Student: An arginine on a strand of oxalate decarboxylase OxdC lies among the loops of this antibody Fv. How does the starting design meet it?

The target sequence is: MSQKDEFHNLEDGVGGLLRELAPGLTTRIFAGEQAMLSVVTIAPHASGTLHHHPEEQWGVLLEGTAIRVQGDEEIPVKKGDFWRTPGNVPHTMRAGPEGARVLDIFSPPRPEYRKPGKGFGA

The starting design is: VH: QITLKESGPTLVKPTQTLTLTCSFSGFSLSTPGVLVGWIRQPPGKALEWLALIFGDDMKTHTTSLKTRLTISKDTSKNQVVLTMTNMDPVDTATYYCARQYRGEDMLGGTVDIWGQGTTVTVSS VL: ELVLTQPPSVSAAPGQKVTISCSGSSSILEYHFISWYQQLPGTAPKLLIYDNNKRASGIPDRFSGSKSGTSATLGITGLQTGDEADYYCGTEQLSTAMTVFGGGTELTVL

Predicted structure:
């Protein structure tokens, strides 16, 4: 396998496993052995389903604005903000008026995201 | 035609456990964006959500009553059940089964279908 | 933490217009959608308005909704005696998916 296959760009829409998470939420998933990256695009005002999973998650807001929801908190976030979601904490996000783009990082990798499918799980 | 119907006792004594069943038809909890739960309204007072159950069996409860509430579903019977322990006269209210929906043409989660309600009186 | 405040009551004569306000306690409500519910005496609530300004099926166009920032308004024109009811605004609390309701507004038609 060429080392060039290990190089990616967050903005060019190339590579990764494409997955629709919810209406208005799509992602491209890049799985490693110990971590998994998911580049999520959220349409204006779109919101994911409240959900949880055992894997620890980090998120970074790359573009736009959003309200990040986890545990009991609804927190406005802007470009450059990042957060940690402990395992099994319920969470979701709603994009602001211009939509949002988010980098999600899971450790360990989510098994559900290694294969084609829809939604946040199986 | 979508329907929700509440059933259970209309009179309970203080400290007893209330069990209410919502039987619904015309939709499935497995439908994306559909949630079912319970809202109550004391006489002359505002509406208050109690608990909500998701198709994947995730559950949320109003914080103030979390230790007293249990919500569950039986998907094969199209039923959602609420159990509320240690009933007190202040819990006298009309209890509604309700459907909350979010979809492509309804972006905010919205209570779009209500049951007729069942009035529960807690009296010594 | 999310609180929606409504006036306790409003009144107007038949044929007039009335508005009912719904004021939010937090700037996070800029990201939220407001819904409105009508509760006629002795009945269950029913949905009037969703997504701030969209009418539910079967609701006449004399009912309207709007939202600006953290505040929303229900408007009723051509007021009828059958509109006497309690009116509630609501918004989904995203952390629970449950709706937070306002305290309700009693509309009297005189």
């Amino acid at each position: 396998m060429s080392q060039k296959d290990e190089f990616h760009n967050l903005e060019d829409g190339v590579g990764g496993l494409l997955r629709e998470l919810a209406p208005g939420l799509t992602t491209r998933i890049f799985a490693g052995e110990q971590a998994m990256l998911s580049v999520v695009t959220i349409a204006p005002h779109a919101s994911g389903t409240l959900h949880h999973h055992p894997e620890e998650q980090w998120g970074v807001l790359l573009e736009g604005t959003a309200i990040r929801v986890q545990g009991d908190e609804e927190i406005p976030v802007k470009k450059g903000d990042f957060w940690r979601t402990p395992g099994n904490v319920p969470h979701t996000m709603r994009a602001g008026p211009e939509g949002a783009r988010v980098l999600d990082i899971f450790s360990p990798p989510r098994p559900e995201y290694r294969k084609p499918g829809k939604g946040f799980g199986a | 035609q979508i329907t929700l119907k509440e059933s259970g006792p209309t009179l309970v004594k203080p400290t007893q456990t209330l069990t209410l069943t919502c039987s619904f038809s015309g939709f499935s909890l497995s439908t994306p964006g559909v949630l079912v739960g319970w809202i109550r309204q004391p006489p002359g007072k505002a509406l208050e959500w109690l608990a909500l159950i998701f198709g994947d069996d995730m559950k949320t409860h109003t914080t103030s009553l979390k230790t007293r509430l249990t919500i569950s579903k039986d998907t094969s019977k199209n039923q959602v059940v609420l159990t509320m322990t240690n009933m007190d006269p202040v819990d006298t209210a009309t209890y509604y089964c309700a459907r909350q929906y979010r979809g492509e043409d309804m972006l905010g989660g919205t209570v779009d279908i209500w049951g007729q309600g069942t009035t529960v009186t807690v009296s010594s | 933490e999310l609180v929606l405040t409504q006036p306790p009551s409003v009144s107007a004569a038949p044929g007039q217009k009335v508005t009912i306000s719904c004021s939010g306690s937090s700037s996070i409500l800029e990201y939220h959608f407001i819904s409105w519910y009508q509760q006629l005496p002795g009945t269950a609530p029913k949905l009037l308005i969703y997504d701030n300004n969209k009418r539910a099926s079967g609701i006449p166009d004399r009912f309207s909704g709007s939202k600006s920032g953290t505040s929303a308004t229900l408007g009723i024109t051509g007021l009828q005696t059958g509109d006497e009811a309690d009116y509630y605004c609501g918004t989904e609390q995203l952390s629970t998916a449950m709706t937070v309701f306002g305290g309700g507004t009693e509309l009297t038609v005189l």

Tutor: That is R94. Target residues have no prefix, while H: and L: mark the antibody's heavy and light chains, each numbered sequentially. R94 forms a salt bridge with L:E92, shares a backbone hydrogen bond with H:L107, and rests against L:F33 and L:L94. The light chain also covers I67, E74 and P76, and the heavy chain meets the loop around L50. All structures and binding effects here are computed predictions, not experimental results.

Student: What happens with L:I28V and L:Y31V?

Tutor: The mutant ranks lower than the start, which remains the current lead. In CDR-L1, L:I28 lies against I67, E74 and P76, whereas valine only grazes I67 and E74. L:Y31 covers A66, I67 and G96, but its replacement reaches just I67. Both smaller side chains give up packing, which probably explains the loss.

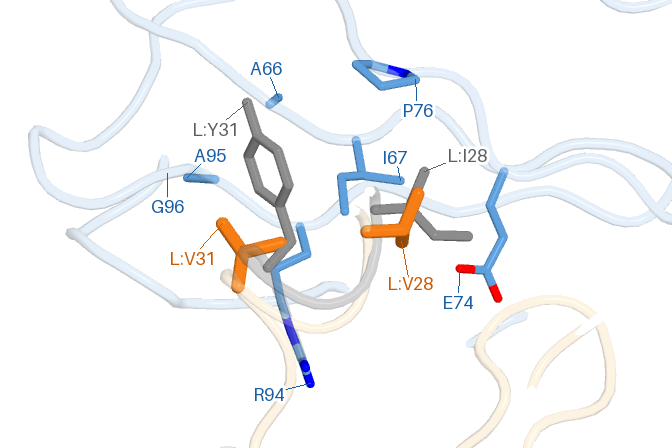
L:I28V and L:Y31V near I67, E74 and P76, with old side chains gray, new ones orange and target residues blue. Dashes in these pictures mark polar contacts in a single prediction; the discussion ignores those that don't recur across predictions.

Student: And H:D56S with H:G108Q?

Tutor: Predicted affinity rises, and this becomes the current lead. Position H:56 in CDR-H2 has no lasting target contact either way, and H:108 in CDR-H3 only brushes R94 before and after. Nearby, H:R102 moves its hydrogen bond from the backbone of G48 to that of S47, H:L107 gains packing against H45, and L:E92 loses its salt bridge. CDR-H3 may settle differently, but the contacts do not clearly explain the gain.

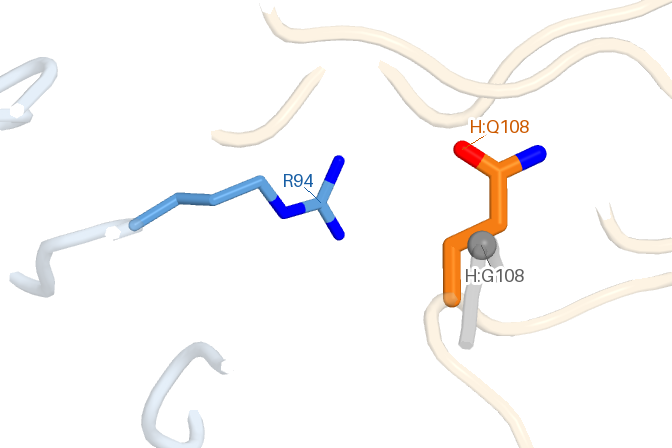
H:G108Q beside target R94.

Student: How about L:Y31D with L:T96M?

Tutor: It is a far poorer predicted binder, so neither change stays. Aspartate keeps the contact with I67 but loses A66, G96 and the backbone hydrogen bond that L:Y31 now makes with R94. In CDR-L3, methionine skims L50 just as threonine does. Trading an aromatic ring for a short, charged group looks like the larger cost, though the changes are not separated.

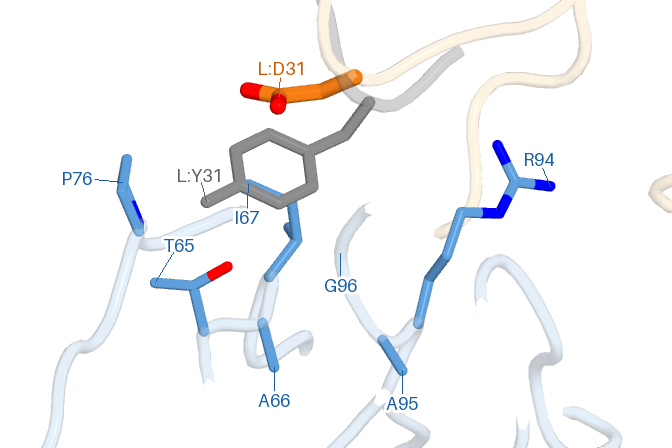
L:Y31D with A66, I67, R94 and G96.

Student: What do H:Q108E and L:I28L do?

Tutor: The modelled interaction gets stronger, and both join the current lead. Where glutamine hardly reaches R94, glutamate packs against it and forms a salt bridge, offering a negative charge on a similarly sized side chain. L:L28 retains E74 and P76 but lets go of I67. The new charge pair is a plausible cause, although leucine may contribute too.

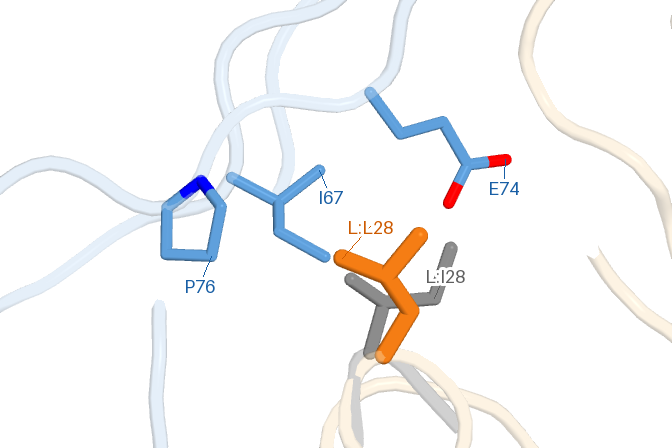
L:I28L beside I67, E74 and P76.

Student: What if that acid is shortened, with H:E108D?

Tutor: Predicted affinity is about the same, and glutamate stays. Aspartate gives up the packing against R94 but preserves the salt bridge. This suggests that charge matters more here than side-chain length.

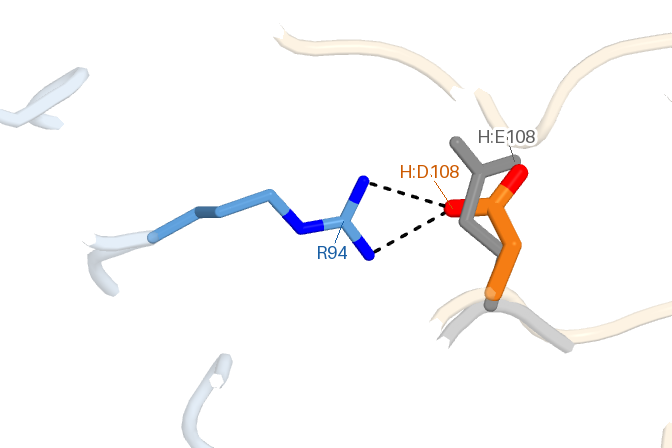
H:E108D next to R94.

Student: How does L:S95I fare?

Tutor: It ranks below the current lead. This CDR-L3 serine rests against D72, while isoleucine reaches V69 and E73 as well. More contact need not help: a branched hydrocarbon may shield those acidic residues from water without offering any hydrogen bond in return.

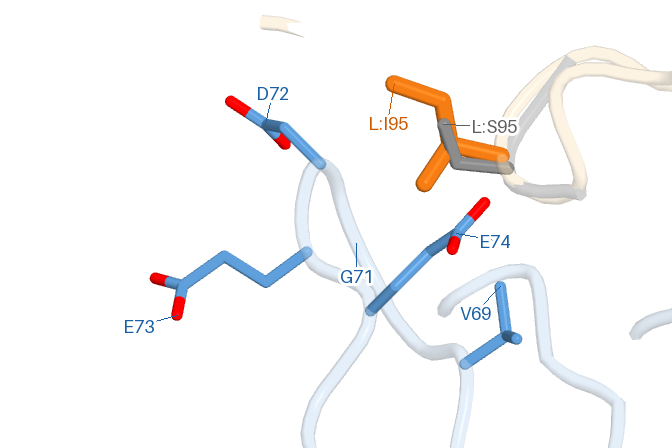
L:S95I among V69, D72 and E73.

Student: And H:R102T together with L:Y31D?

Tutor: Predicted affinity falls steeply, and the pair is dropped. In the current lead, H:R102 of CDR-H3 hydrogen-bonds to the side chain and backbone of S47, while L:Y31 contacts I67 and makes its backbone bond with R94. The mutant cannot be placed reliably, so its contacts are unknown. Shortening both side chains may loosen separate parts of the interface at once.

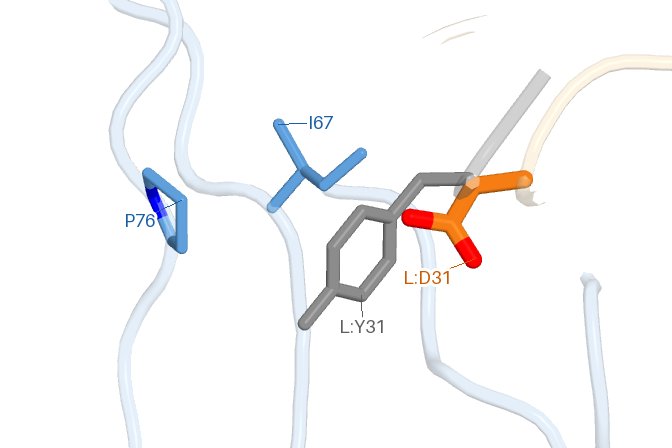
L:Y31D with I67 and P76.

Student: What about reversing a charge with L:E92K?

Tutor: The modelled interaction gets weaker, so glutamate remains. By now this CDR-L3 residue only grazes R94, and lysine finds no steady partner on the target. H:E108 also loses its packing against R94. A positive charge probably makes the surroundings less welcoming to the target's arginine.

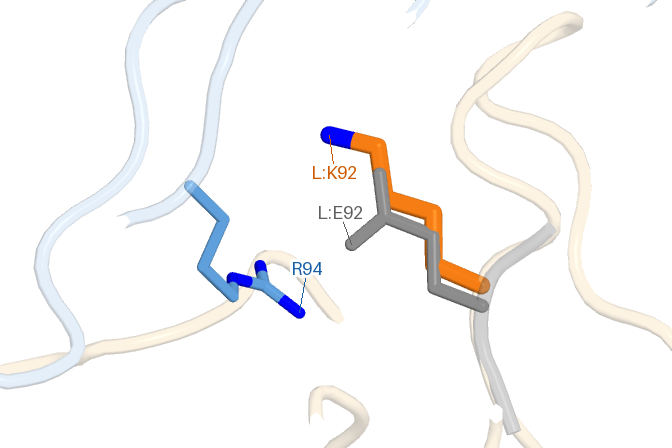
L:E92K near R94.

Student: What comes of H:R102Y and L:F33Y?

Tutor: That mutant is a poorer predicted binder than the current lead. H:Y102 loses the arginine's hydrogen bonds to S47 and makes no stable contact instead. In CDR-L1, L:F33 packs against H45 and R94; tyrosine keeps R94 and exchanges the H45 packing for a hydrogen bond. That bond apparently does not offset the losses, but the effect of L:F33Y alone is unknown.

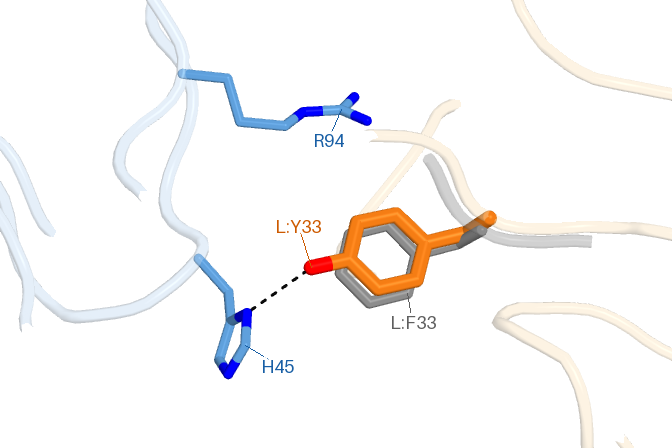
L:F33Y with H45 and R94.

Student: And H:L107V with L:E92Y?

Tutor: It ranks far lower, and neither is kept. H:L107 in CDR-H3 lies against H45 and has a backbone bond to R94, which L:E92 lightly touches. No dependable arrangement emerges for the mutant. Valine's shorter reach or tyrosine's bulk could disturb the fit around R94, but that is conjecture.

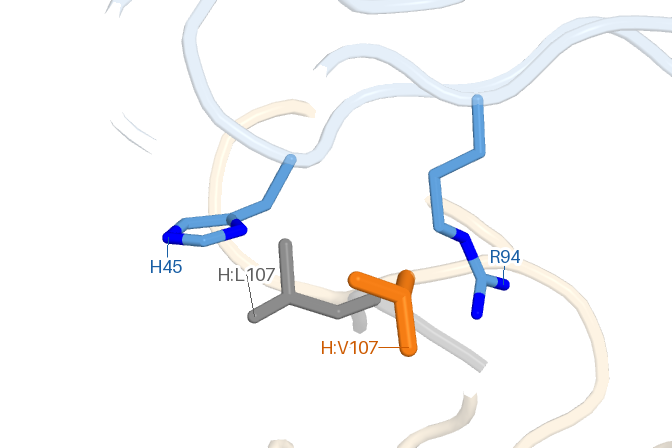
H:L107V with H45 and R94.

Student: How do L:Y31G and L:T96R turn out?

Tutor: The modelled interaction becomes much weaker, leaving the current lead in place. Glycine removes the ring that covers I67, and arginine puts a long, charged side chain where threonine just brushes L50. The mutant's placement is too uncertain for contacts to explain the result, though losing the ring fits the earlier pattern at L:31.

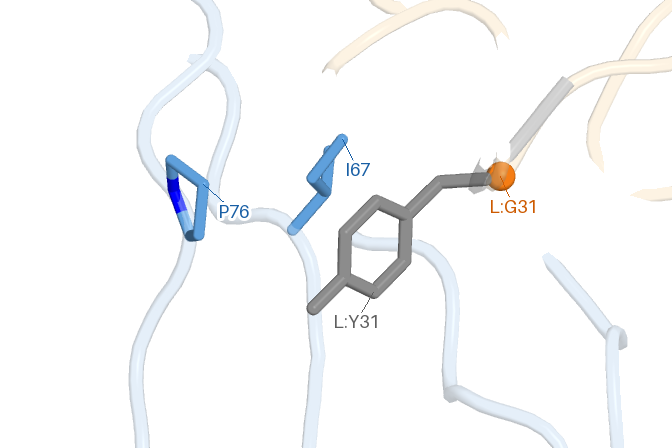
L:Y31G overlaid on the earlier design's pose, beside I67 and P76.

Student: What about H:T60R with L:F33S?

Tutor: Predicted affinity falls sharply, so both are discarded. In CDR-H2, threonine scarcely meets L50, whereas arginine packs against it and forms a salt bridge with D72. Serine at L:33, however, loses H45 and nearly all contact with R94, and H:R102 loses its bond to the S47 side chain. The missing aromatic ring probably outweighs the new salt bridge, although the arginine could carry its own cost.

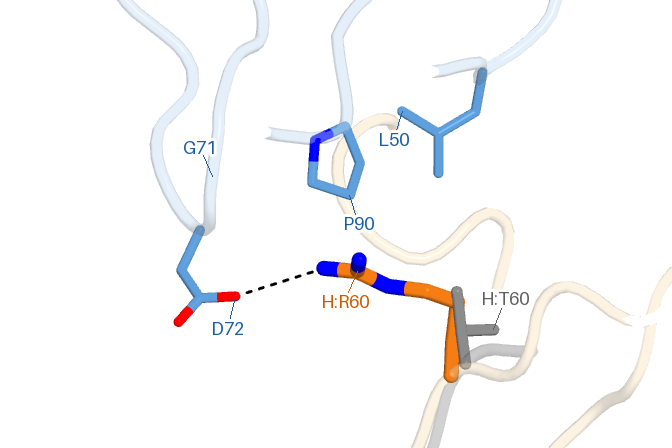
H:T60R near L50 and D72.

Student: And H:M58F with H:R102Y?

Tutor: This pair ranks lower than the current lead. The flexible CDR-H2 methionine lies along L50, H51 and H52; the more rigid phenylalanine trades H51 for P90. Tyrosine at H:102 again loses the S47 hydrogen bonds. Since both mutants carrying H:R102Y rank lower, that loss is a reasonable suspect.

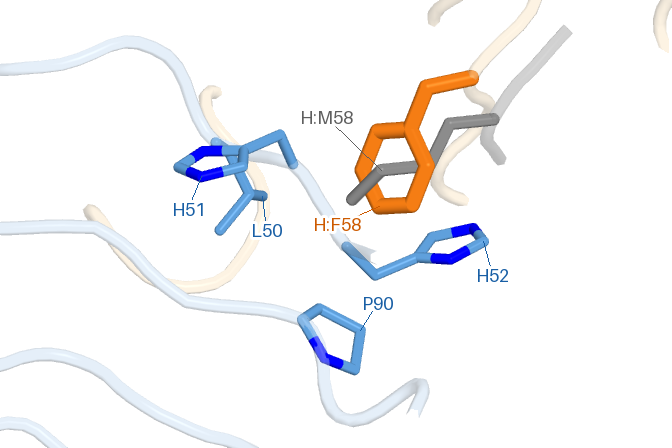
H:M58F with L50, H51, H52 and P90.

Student: What happens with L:L28G and L:Y31K?

Tutor: The result is a much poorer predicted binder, and it is set aside. Glycine abandons the packing against E74 and P76. Lysine preserves the tyrosine's I67 contact and backbone bond to R94. Nearby, L:L94 stops packing against E74, while L:S95 gains a backbone bond to it. Losing the leucine may unsettle this patch, and lysine may be a poor substitute for a flat ring.

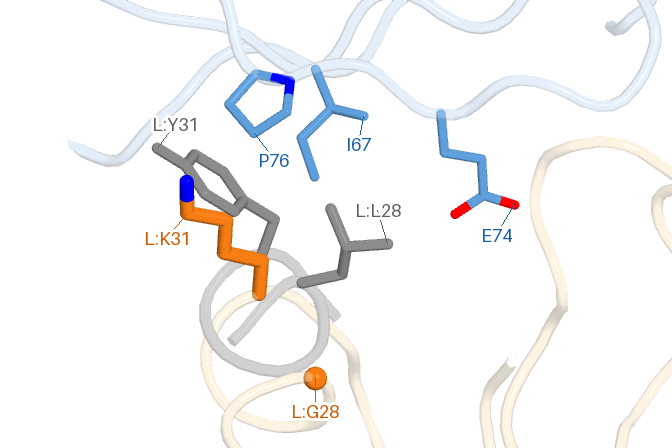
L:L28G and L:Y31K beside I67, E74 and P76.

Student: How about L:Y31W?

Tutor: Predicted affinity rises, and tryptophan enters the current lead. It keeps the I67 contact and the backbone bond to R94, and extends the packing to T65, A66, P76 and G96. As the only change, it earns the credit. Its broad double ring seems to cover a surface that tyrosine only partly reaches.

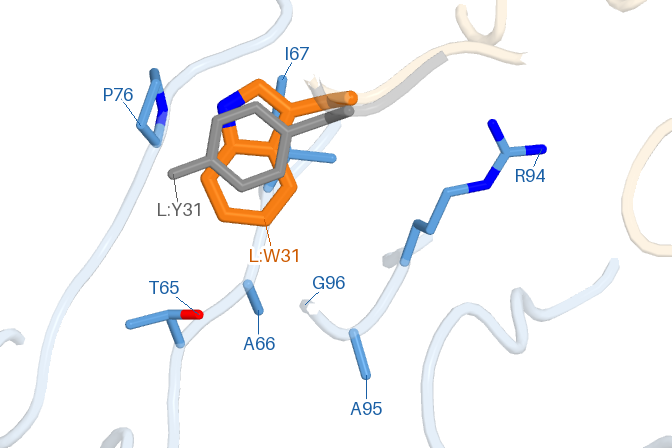
L:Y31W among T65, A66, I67, P76 and G96.

Student: And L:T96F?

Tutor: The ranking is essentially unchanged, so threonine stays. Threonine grazes L50, and phenylalanine only skims L50 and D72. Elsewhere, H:R102 loses a bond to the G48 backbone that is present in the current lead. A ring seems to add little where it has no surface to settle against.

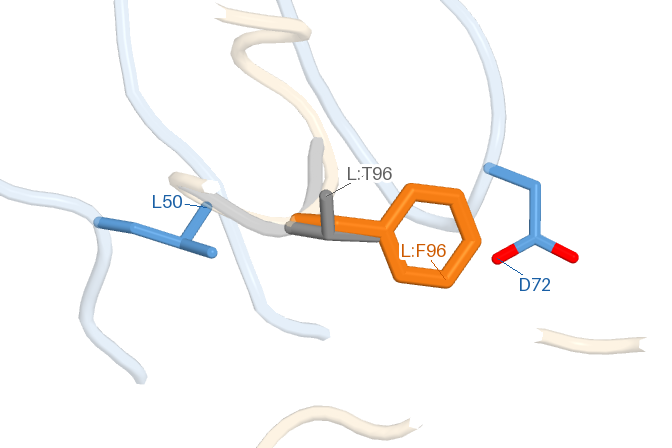
L:T96F near L50 and D72.

Student: Which design comes out best overall?

Tutor: The one carrying H:D56S, H:G108E, L:I28L and L:Y31W. It is a far better predicted binder than the start, and its interface is modelled with confidence.

Its sequence is: VH: QITLKESGPTLVKPTQTLTLTCSFSGFSLSTPGVLVGWIRQPPGKALEWLALIFGSDMKTHTTSLKTRLTISKDTSKNQVVLTMTNMDPVDTATYYCARQYRGEDMLEGTVDIWGQGTTVTVSS VL: ELVLTQPPSVSAAPGQKVTISCSGSSSLLEWHFISWYQQLPGTAPKLLIYDNNKRASGIPDRFSGSKSGTSATLGITGLQTGDEADYYCGTEQLSTAMTVFGGGTELTVL

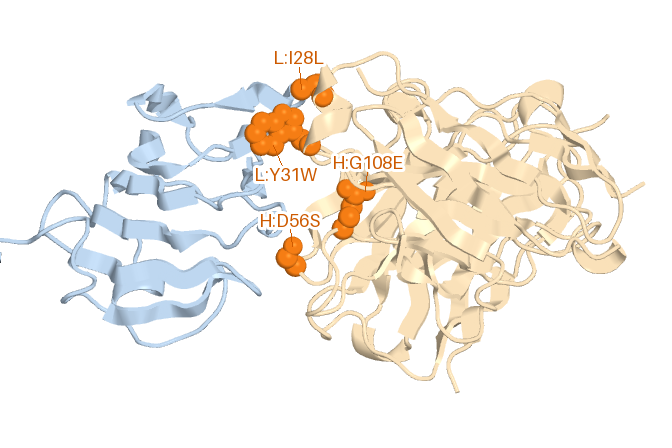
The final complex, with the target pale blue, the binder pale orange and side chains that differ from the start as orange spheres.

Student: So what does this target want from a binder?

Tutor: The predictions favor surrounding R94 with an acid at H:108, either glutamate or aspartate, an aromatic ring at L:33, and backbone hydrogen bonds involving H:L107 and L:31. The clearest single gain is tryptophan at L:31, spread over the I67 patch. They also favor leucine at L:28 against E74 and P76, and arginine at H:102 bonding to S47, though that evidence comes from paired changes. H:F54 and H:M58 supply hydrophobic packing at L50, and L:H32 and L:L94 hold E74, but none is tested alone.

The predictions disfavor lysine at L:92, isoleucine at L:95 beside the target's acids, and mutants that shrink L:28 or remove the rings at L:31 and L:33. Added bulk appears most useful where it can lie broadly against the target while leaving the hydrogen bonds and the R94 salt bridge intact.